The target was phosphoglycerate mutase.

Target sequence: MSKCIMLIRHAEKPHGEDGGVDESGRDDPNSLSVQGWRRAGALVPYFSALAERLHPQVLERPQHILAARPTAMHPSTRPYDTVEGLADRLGVAVDERWSDHDPVDKLAWHLRSLDAPVLVCWRHDDLPKLAKAITTVDEVPENWPSERFDLTWSFRCQAGRWLFQQVPQLLLAGDRLTPVDWPQNRARARQAA

Starting binder: MIVIVPGGSPNEFDIVDVETGELIATVPVVLFPKTPEEKEEARKADDLIVKIILDYLERKSKQ

Modelled complex:
Amino acid sequence: MSKCIMLIRHAEKPHGEDGGVDESGRDDPNSLSVQGWRRAGALVPYFSALAERLHPQVLERPQHILAARPTAMHPSTRPYDTVEGLADRLGVAVDERWSDHDPVDKLAWHLRSLDAPVLVCWRHDDLPKLAKAITTVDEVPENWPSERFDLTWSFRCQAGRWLFQQVPQLLLAGDRLTPVDWPQNRARARQAA
Amino acid sequence: MIVIVPGGSPNEFDIVDVETGELIATVPVVLFPKTPEEKEEARKADDLIVKIILDYLERKSKQ
Repeated sequence: MSKCIMLIRHAEKPHGEDGGVDESGRDDPNSLSVQGWRRAGALVPYFSALAERLHPQVLERPQHILAARPTAMHPSTRPYDTVEGLADRLGVAVDERWSDHDPVDKLAWHLRSLDAPVLVCWRHDDLPKLAKAITTVDEVPENWPSERFDLTWSFRCQAGRWLFQQVPQLLLAGDRLTPVDWPQNRARARQAA
Repeated sequence: MIVIVPGGSPNEFDIVDVETGELIATVPVVLFPKTPEEKEEARKADDLIVKIILDYLERKSKQ
């Protein structure tokens, strides 16, 4: 079961009076909040061991990790910061060759061509477009809500089809049990009612 | 359903069963591991989290 694409948003960004900090605890508005660093820390045991045990057939331990590369227009290091500790624990490099400047279809083609589980840490504005490019058989949410940092969007290949599922992480207090609402879930909910 | 939440101190996580409200354990966390020693401490803490959660889930499945 080596064809698994997992998408996450970077962990919590600075908000309000929490101005963001770097790995040394110094102010850095382009990195994570304290809450974001707690999530990044919790993601290590989560993706290295727990996720595949808790969600068999949906999530797998990553063998590749990608993070959106900072650019002059978007200098944020949050995608890298979110996954660096996990990558270090797994002994894999964080692949930063891709940014929001690259065509999403080329990234999706690259991800689908990998013969191993991949985790991609991205920005919420671009996640729905990437998800649409990966799956051709499922509808996906039109938006990743700006307040959600606590989801994994999983794509599994079955018979040449890339099937979409959402998995709430449930790692920190305030995380939600419910995924983003989307047409396929609404249809299923109406049938069960 | 199990969650890992910030504990009462900045260097701890609580592992909580959200269905029962039970505090399963409080475990250390190394938030910014830099040195090889700190990274090994973080690895041990992560392994403890995994063991606690998996042991708990096994006990629950036998009830």

All structures and effects of sequence changes were computed by a predictive model, not measured.

In the first round, following binder changes F to Y at position 32 and D to E at position 46, the target was predicted to be bound less well than by the starting design. Loop residue F32 had rested against target E23 and W37, while helix residue D46 had touched target P45 and formed a salt bridge with R89. The variant could not be placed reliably, and neither change could be singled out.

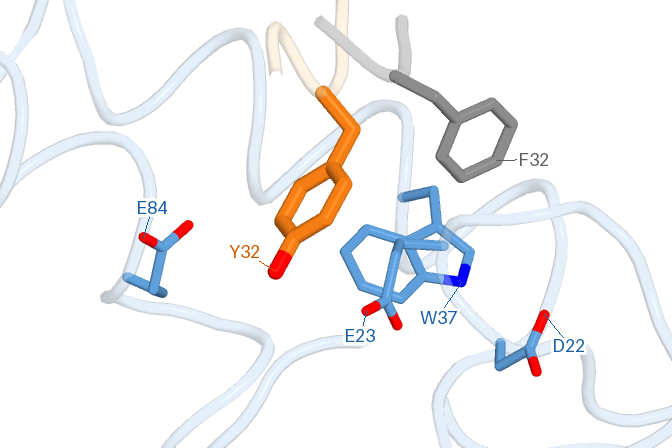
Binder F to Y at position 32 near target E23 and W37, with the old side chain gray, the new one orange and target residues blue. These views use one predicted model apiece and draw its polar contacts as dashes; only those that persist from model to model count as bonds in the text.

Owing to F to R at position 13, the modelled complex strengthened. On the binder's strand, F13 had only grazed target R38. The arginine hydrogen-bonded to that residue's backbone and lay against target G41 and A42, so its reach and polar tip probably helped. Binder K34 lost its salt bridge to target E23, but this variant became the current lead.

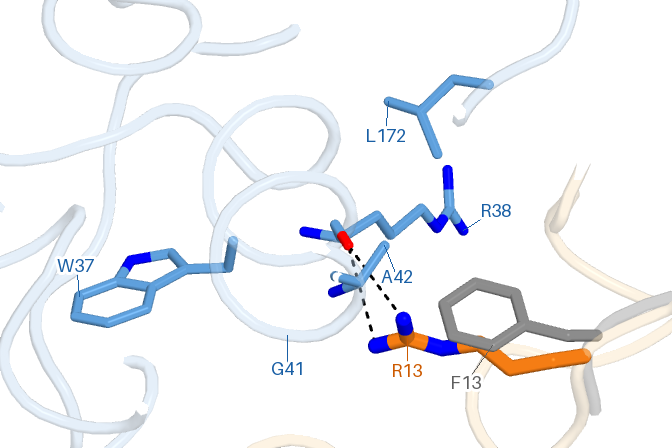
Binder F to R at position 13, beside target R38, G41 and A42.

For K to E at position 34, predicted binding was far lower. The binder's loop lysine had touched target E23 and S24 and hydrogen-bonded to the E23 backbone. No dependable arrangement emerged with glutamate, which cannot donate that bond and might have been repelled by E23.

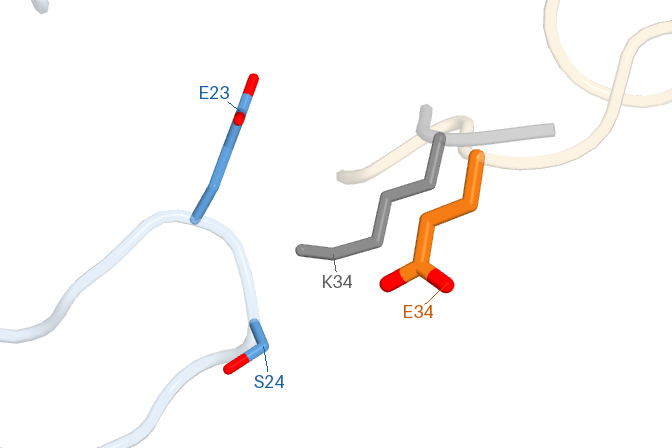
Binder K to E at position 34, near target E23 and S24.

For the binder carrying I to L at position 2, the predicted association was on par with the current lead, which was kept. Both isomers merely brushed target L170, although binder L31 lost contact with target W37.

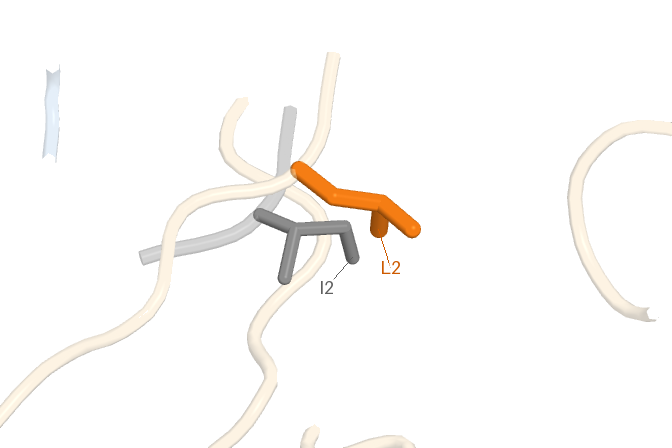
Binder I to L at position 2, with no target residue close enough to draw.

Following P to D at position 10 and V to I at position 50, the target was predicted to be bound better, and both changes were carried forward. Binder P10 had hardly reached target R38, whereas D10 formed a salt bridge with it. On the binder's helix, the larger I50 kept valine's contacts with target P45, A49 and L50. Binder F32 also gained target V21, S24 and G25, while binder K34 and R43 lost packing against target E23 and R89, respectively. Charge pairing and fuller packing were both plausible explanations, but were not separated.

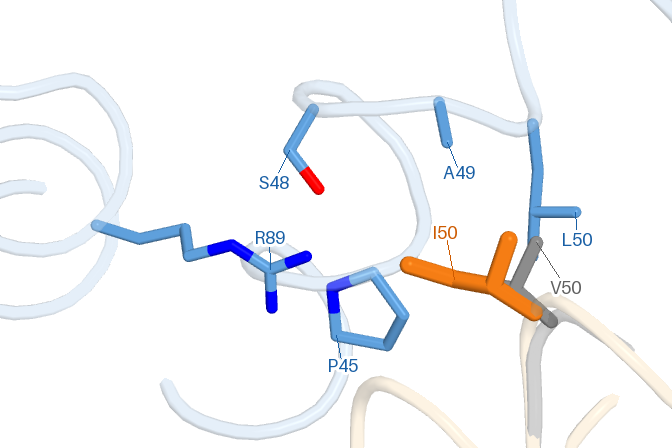
Binder V to I at position 50, near target P45, A49 and L50.

Owing to F to N at position 32 and I to M at position 49, the modelled complex weakened greatly. Binder F32 had spanned target V21, E23, S24, G25 and W37, but the small, polar asparagine only skimmed W37. Binder M49 also made less contact with target P45 than isoleucine had. Either loss could have mattered.

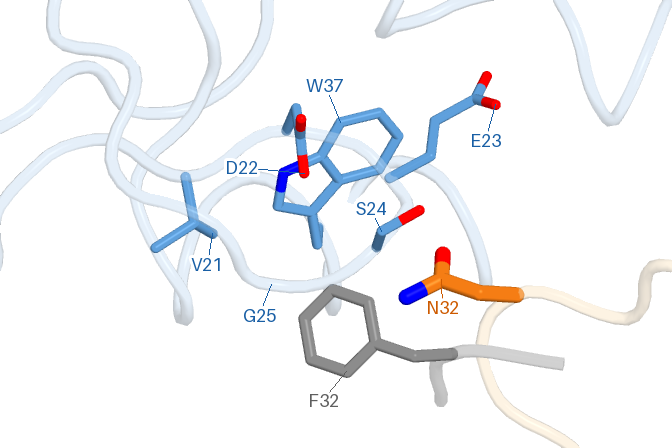
Binder F to N at position 32, by target V21 through G25 and W37.

For R to W at position 13, predicted binding was lower. Tryptophan lay against target G41 and A42 but lacked arginine's hydrogen bond to the target R38 backbone, suggesting that bulk was no substitute. The binder's N-terminal loop gained contacts with target L171, A173 and L177, while binder F32 lost target V21, S24 and G25.

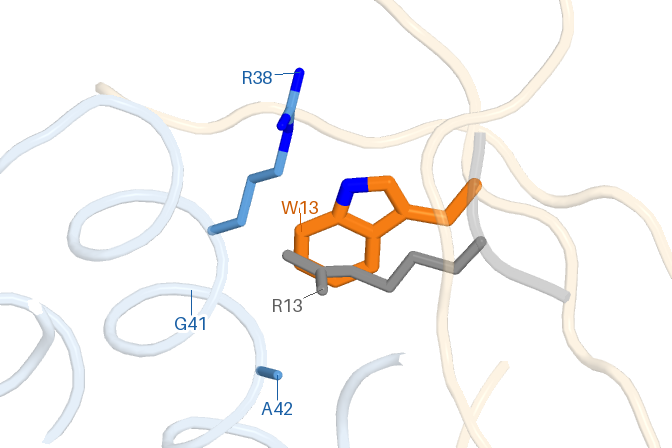
Binder R to W at position 13, beside target R38, G41 and A42.

For the binder carrying D to T at position 47, the predicted association was strongly disfavored. The aspartate on the binder's helix had formed a salt bridge with target R89. With the uncharged threonine, the binder's placement became uncertain, suggesting that this charge pair was an anchor.

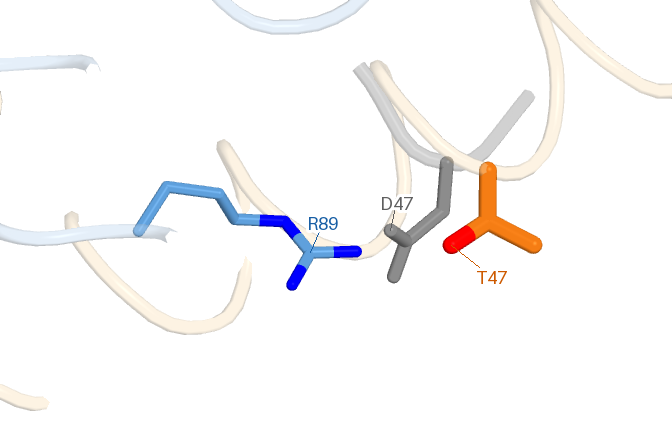
Binder D to T at position 47, near target R89.

Following I to S at position 49, the target was predicted to be bound less well. Binder I49 had rested on target P45, whereas serine made no lasting contact, and binder F32 slipped from target S24 and G25. A small hydroxyl side chain was probably a poor partner for the nonpolar proline ring.

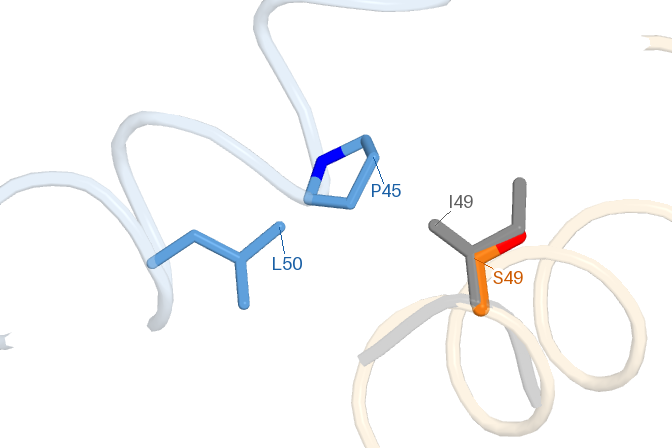
Binder I to S at position 49, near target P45 and L50.

Owing to R to M at position 13, the modelled complex weakened sharply. Methionine kept neither the hydrogen bond to the target R38 backbone nor the contact with target A42. Arginine had now outperformed phenylalanine, tryptophan and methionine, pointing to its charged, hydrogen-bonding tip rather than size alone.

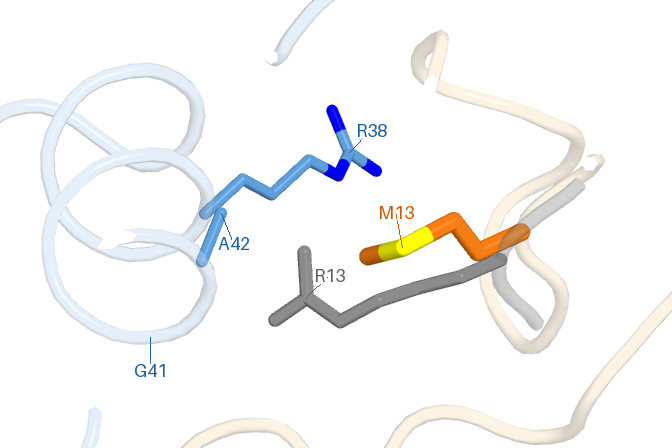
Binder R to M at position 13, beside target R38, G41 and A42.

For I to S at position 4, predicted binding was higher, and this variant became the current lead. In the binder's N-terminal loop, isoleucine had leaned on target L171, while serine only brushed target L170, L171 and L172. These contacts did not explain the gain.

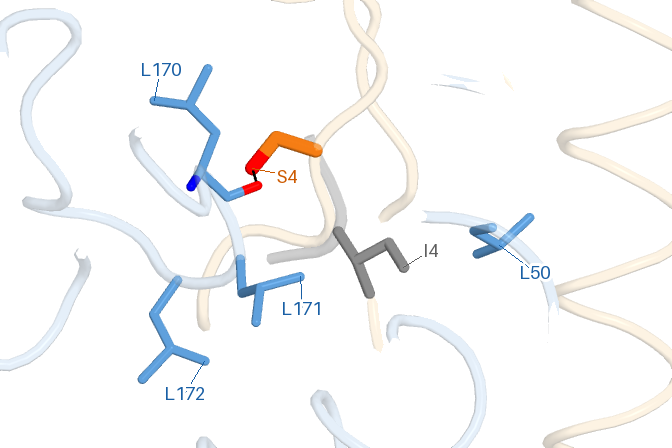
Binder I to S at position 4, near target L170, L171 and L172.

For the binder carrying V to I at position 3, the predicted association matched the current lead, and the change was not kept. Valine had grazed target L170, whereas isoleucine settled against L170 and L171. Binder M1 and V5 also gained target L170 and L172, respectively, yet the extra hydrophobic contact brought no clear benefit.

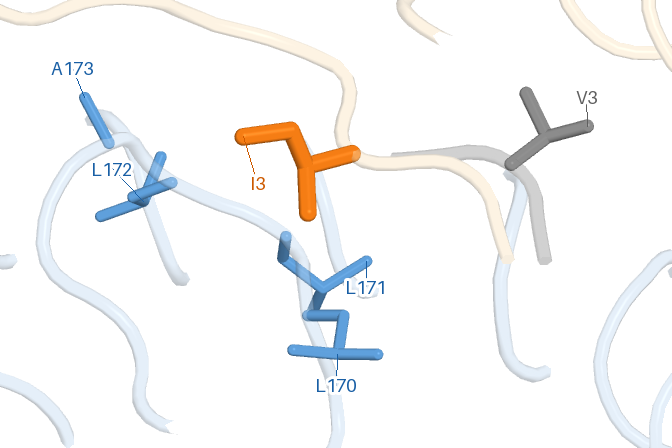
Binder V to I at position 3 near target L170 and L171, with the old binder overlaid on the new pose.

Following V to I at position 3 together with N to D at position 11, the target was predicted to be bound about as well as before, so the current lead stayed. Binder I3 again made fuller contact with target L170. Neither residue at loop position 11 consistently reached the target, so the added charge had no evident partner.

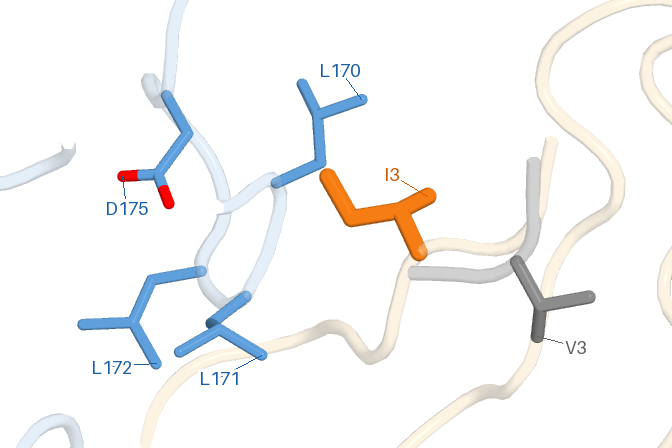
Binder V to I at position 3, near target L170, L171 and L172.

Owing to D to L at position 46 and I to T at position 50, the modelled complex weakened greatly. Binder D46 had lain against target V44 and P45, and binder I50 against target P45, A49 and L50. The variant had no reliable placement. Removing a helix charge near target R89 or putting a hydroxyl on a nonpolar patch could each have contributed.

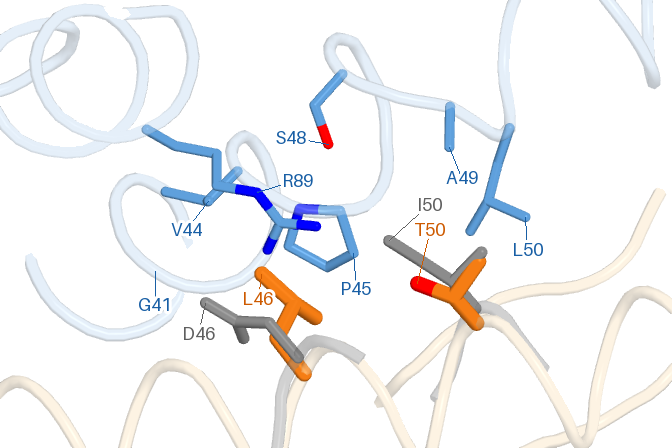
Binder D to L at position 46 and I to T at position 50, overlaid on the earlier design's pose near target V44, P45, A49, L50 and R89.

For L to I at position 31, predicted binding was steady, and the change was not kept. Both side chains in this binder loop contacted target W37 and R38, so either branching pattern seemed acceptable. Binder I49 lost its contact with target P45 without an evident net cost.

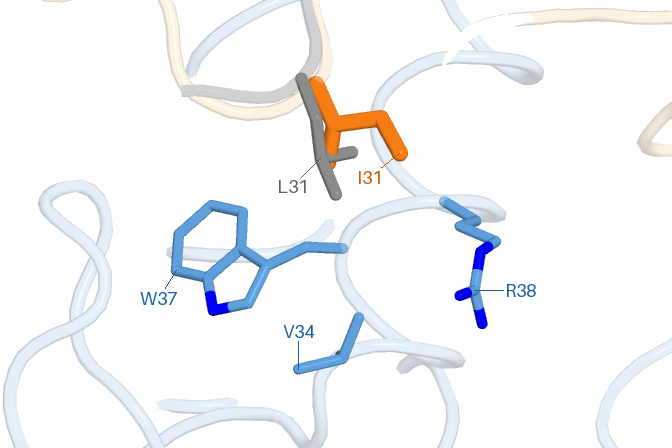
Binder L to I at position 31, near target V34, W37 and R38.

For the binder carrying K to M at position 34 and R to M at position 43, the predicted association was heavily disfavored. Binder M34 still touched target S24, and M43, like the helix arginine, scarcely reached target R89. Two positive charges were gone, and binder F32 and I49 lost target S24 and P45, respectively, but the contacts did not clearly explain so large a drop.

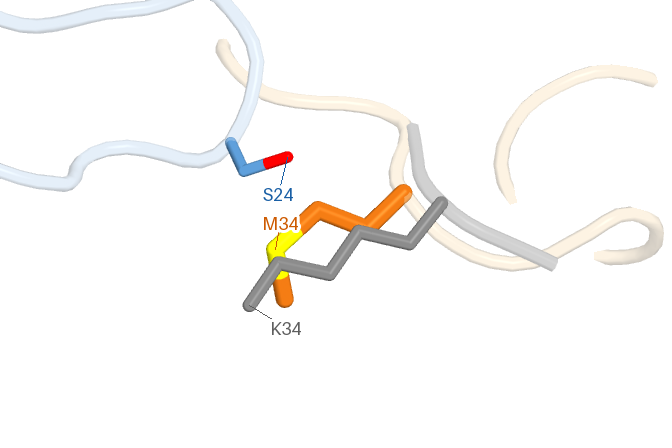
Binder K to M at position 34, beside target S24.

Following G to E at position 8 and F to W at position 32, the target was predicted to be bound far less well. The backbone of binder G8 had hydrogen-bonded to target R38, whereas E8 made no stable contact despite its complementary charge. Binder W32 kept phenylalanine's partners except target S24. The loop may have needed glycine's flexibility, though the larger ring could also have been responsible.

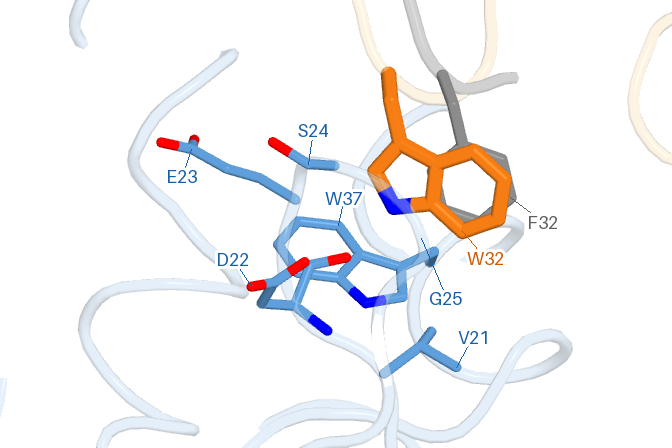
Binder F to W at position 32, by target V21 through G25 and W37.

Owing to G to S at position 7 and D to Y at position 46, the modelled complex weakened greatly. Binder S7 lost glycine's faint contact with target R38. Binder Y46 kept target V44 and P45 and added G41, so broader contact did not rescue the pair. A stiffer loop or the missing negative charge might have been the cause.

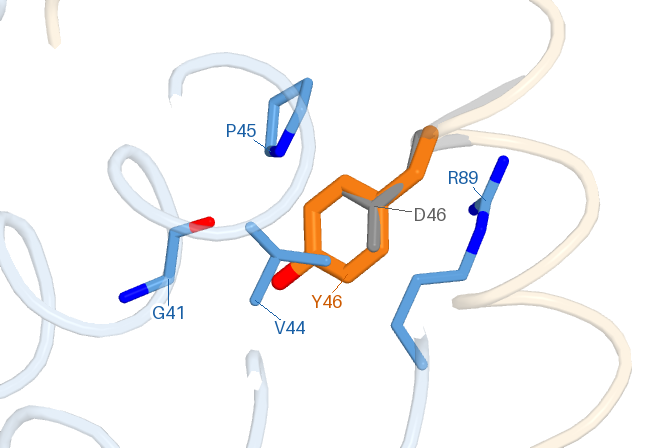
Binder D to Y at position 46, near target G41, V44, P45 and R89.

The best design overall carried I to S at position 4, P to D at position 10, F to R at position 13 and V to I at position 50. It was predicted to bind far better than the starting design, with a confidently modelled interface.

Final binder: MIVSVPGGSDNERDIVDVETGELIATVPVVLFPKTPEEKEEARKADDLIIKIILDYLERKSKQ

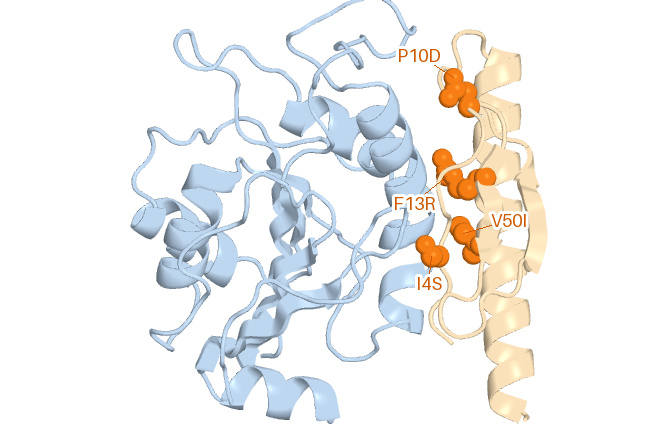
The whole final complex, with the target pale blue, the binder pale orange and side chains that differ from the start as orange spheres.

The predictions favored a binder that met both target arginines with acids: D47 at R89 and D10 beside R38, where the G8 backbone added a hydrogen bond. They preferred arginine at binder position 13, although the final model retained its contact with target A42 and not the earlier backbone bond. They also favored nonpolar helix residues, with binder I49 and I50 over target P45, and binder I50, I53 and L54 around target L50. In the binder's loop, leucine or isoleucine at 31 and phenylalanine at 32 covered target W37, with K34 beside target S24.

The predictions disfavored glutamate at binder position 34, threonine at 47, serine at 49 and hydrophobic residues at 13. Replacing binder G7, G8, F32, R43 or D46 also fared poorly, but only in paired changes, so the case for each was less certain. Extra hydrophobic contact with target L170 through L172 offered no clear predicted gain, and serine was preferred to isoleucine at binder position 4.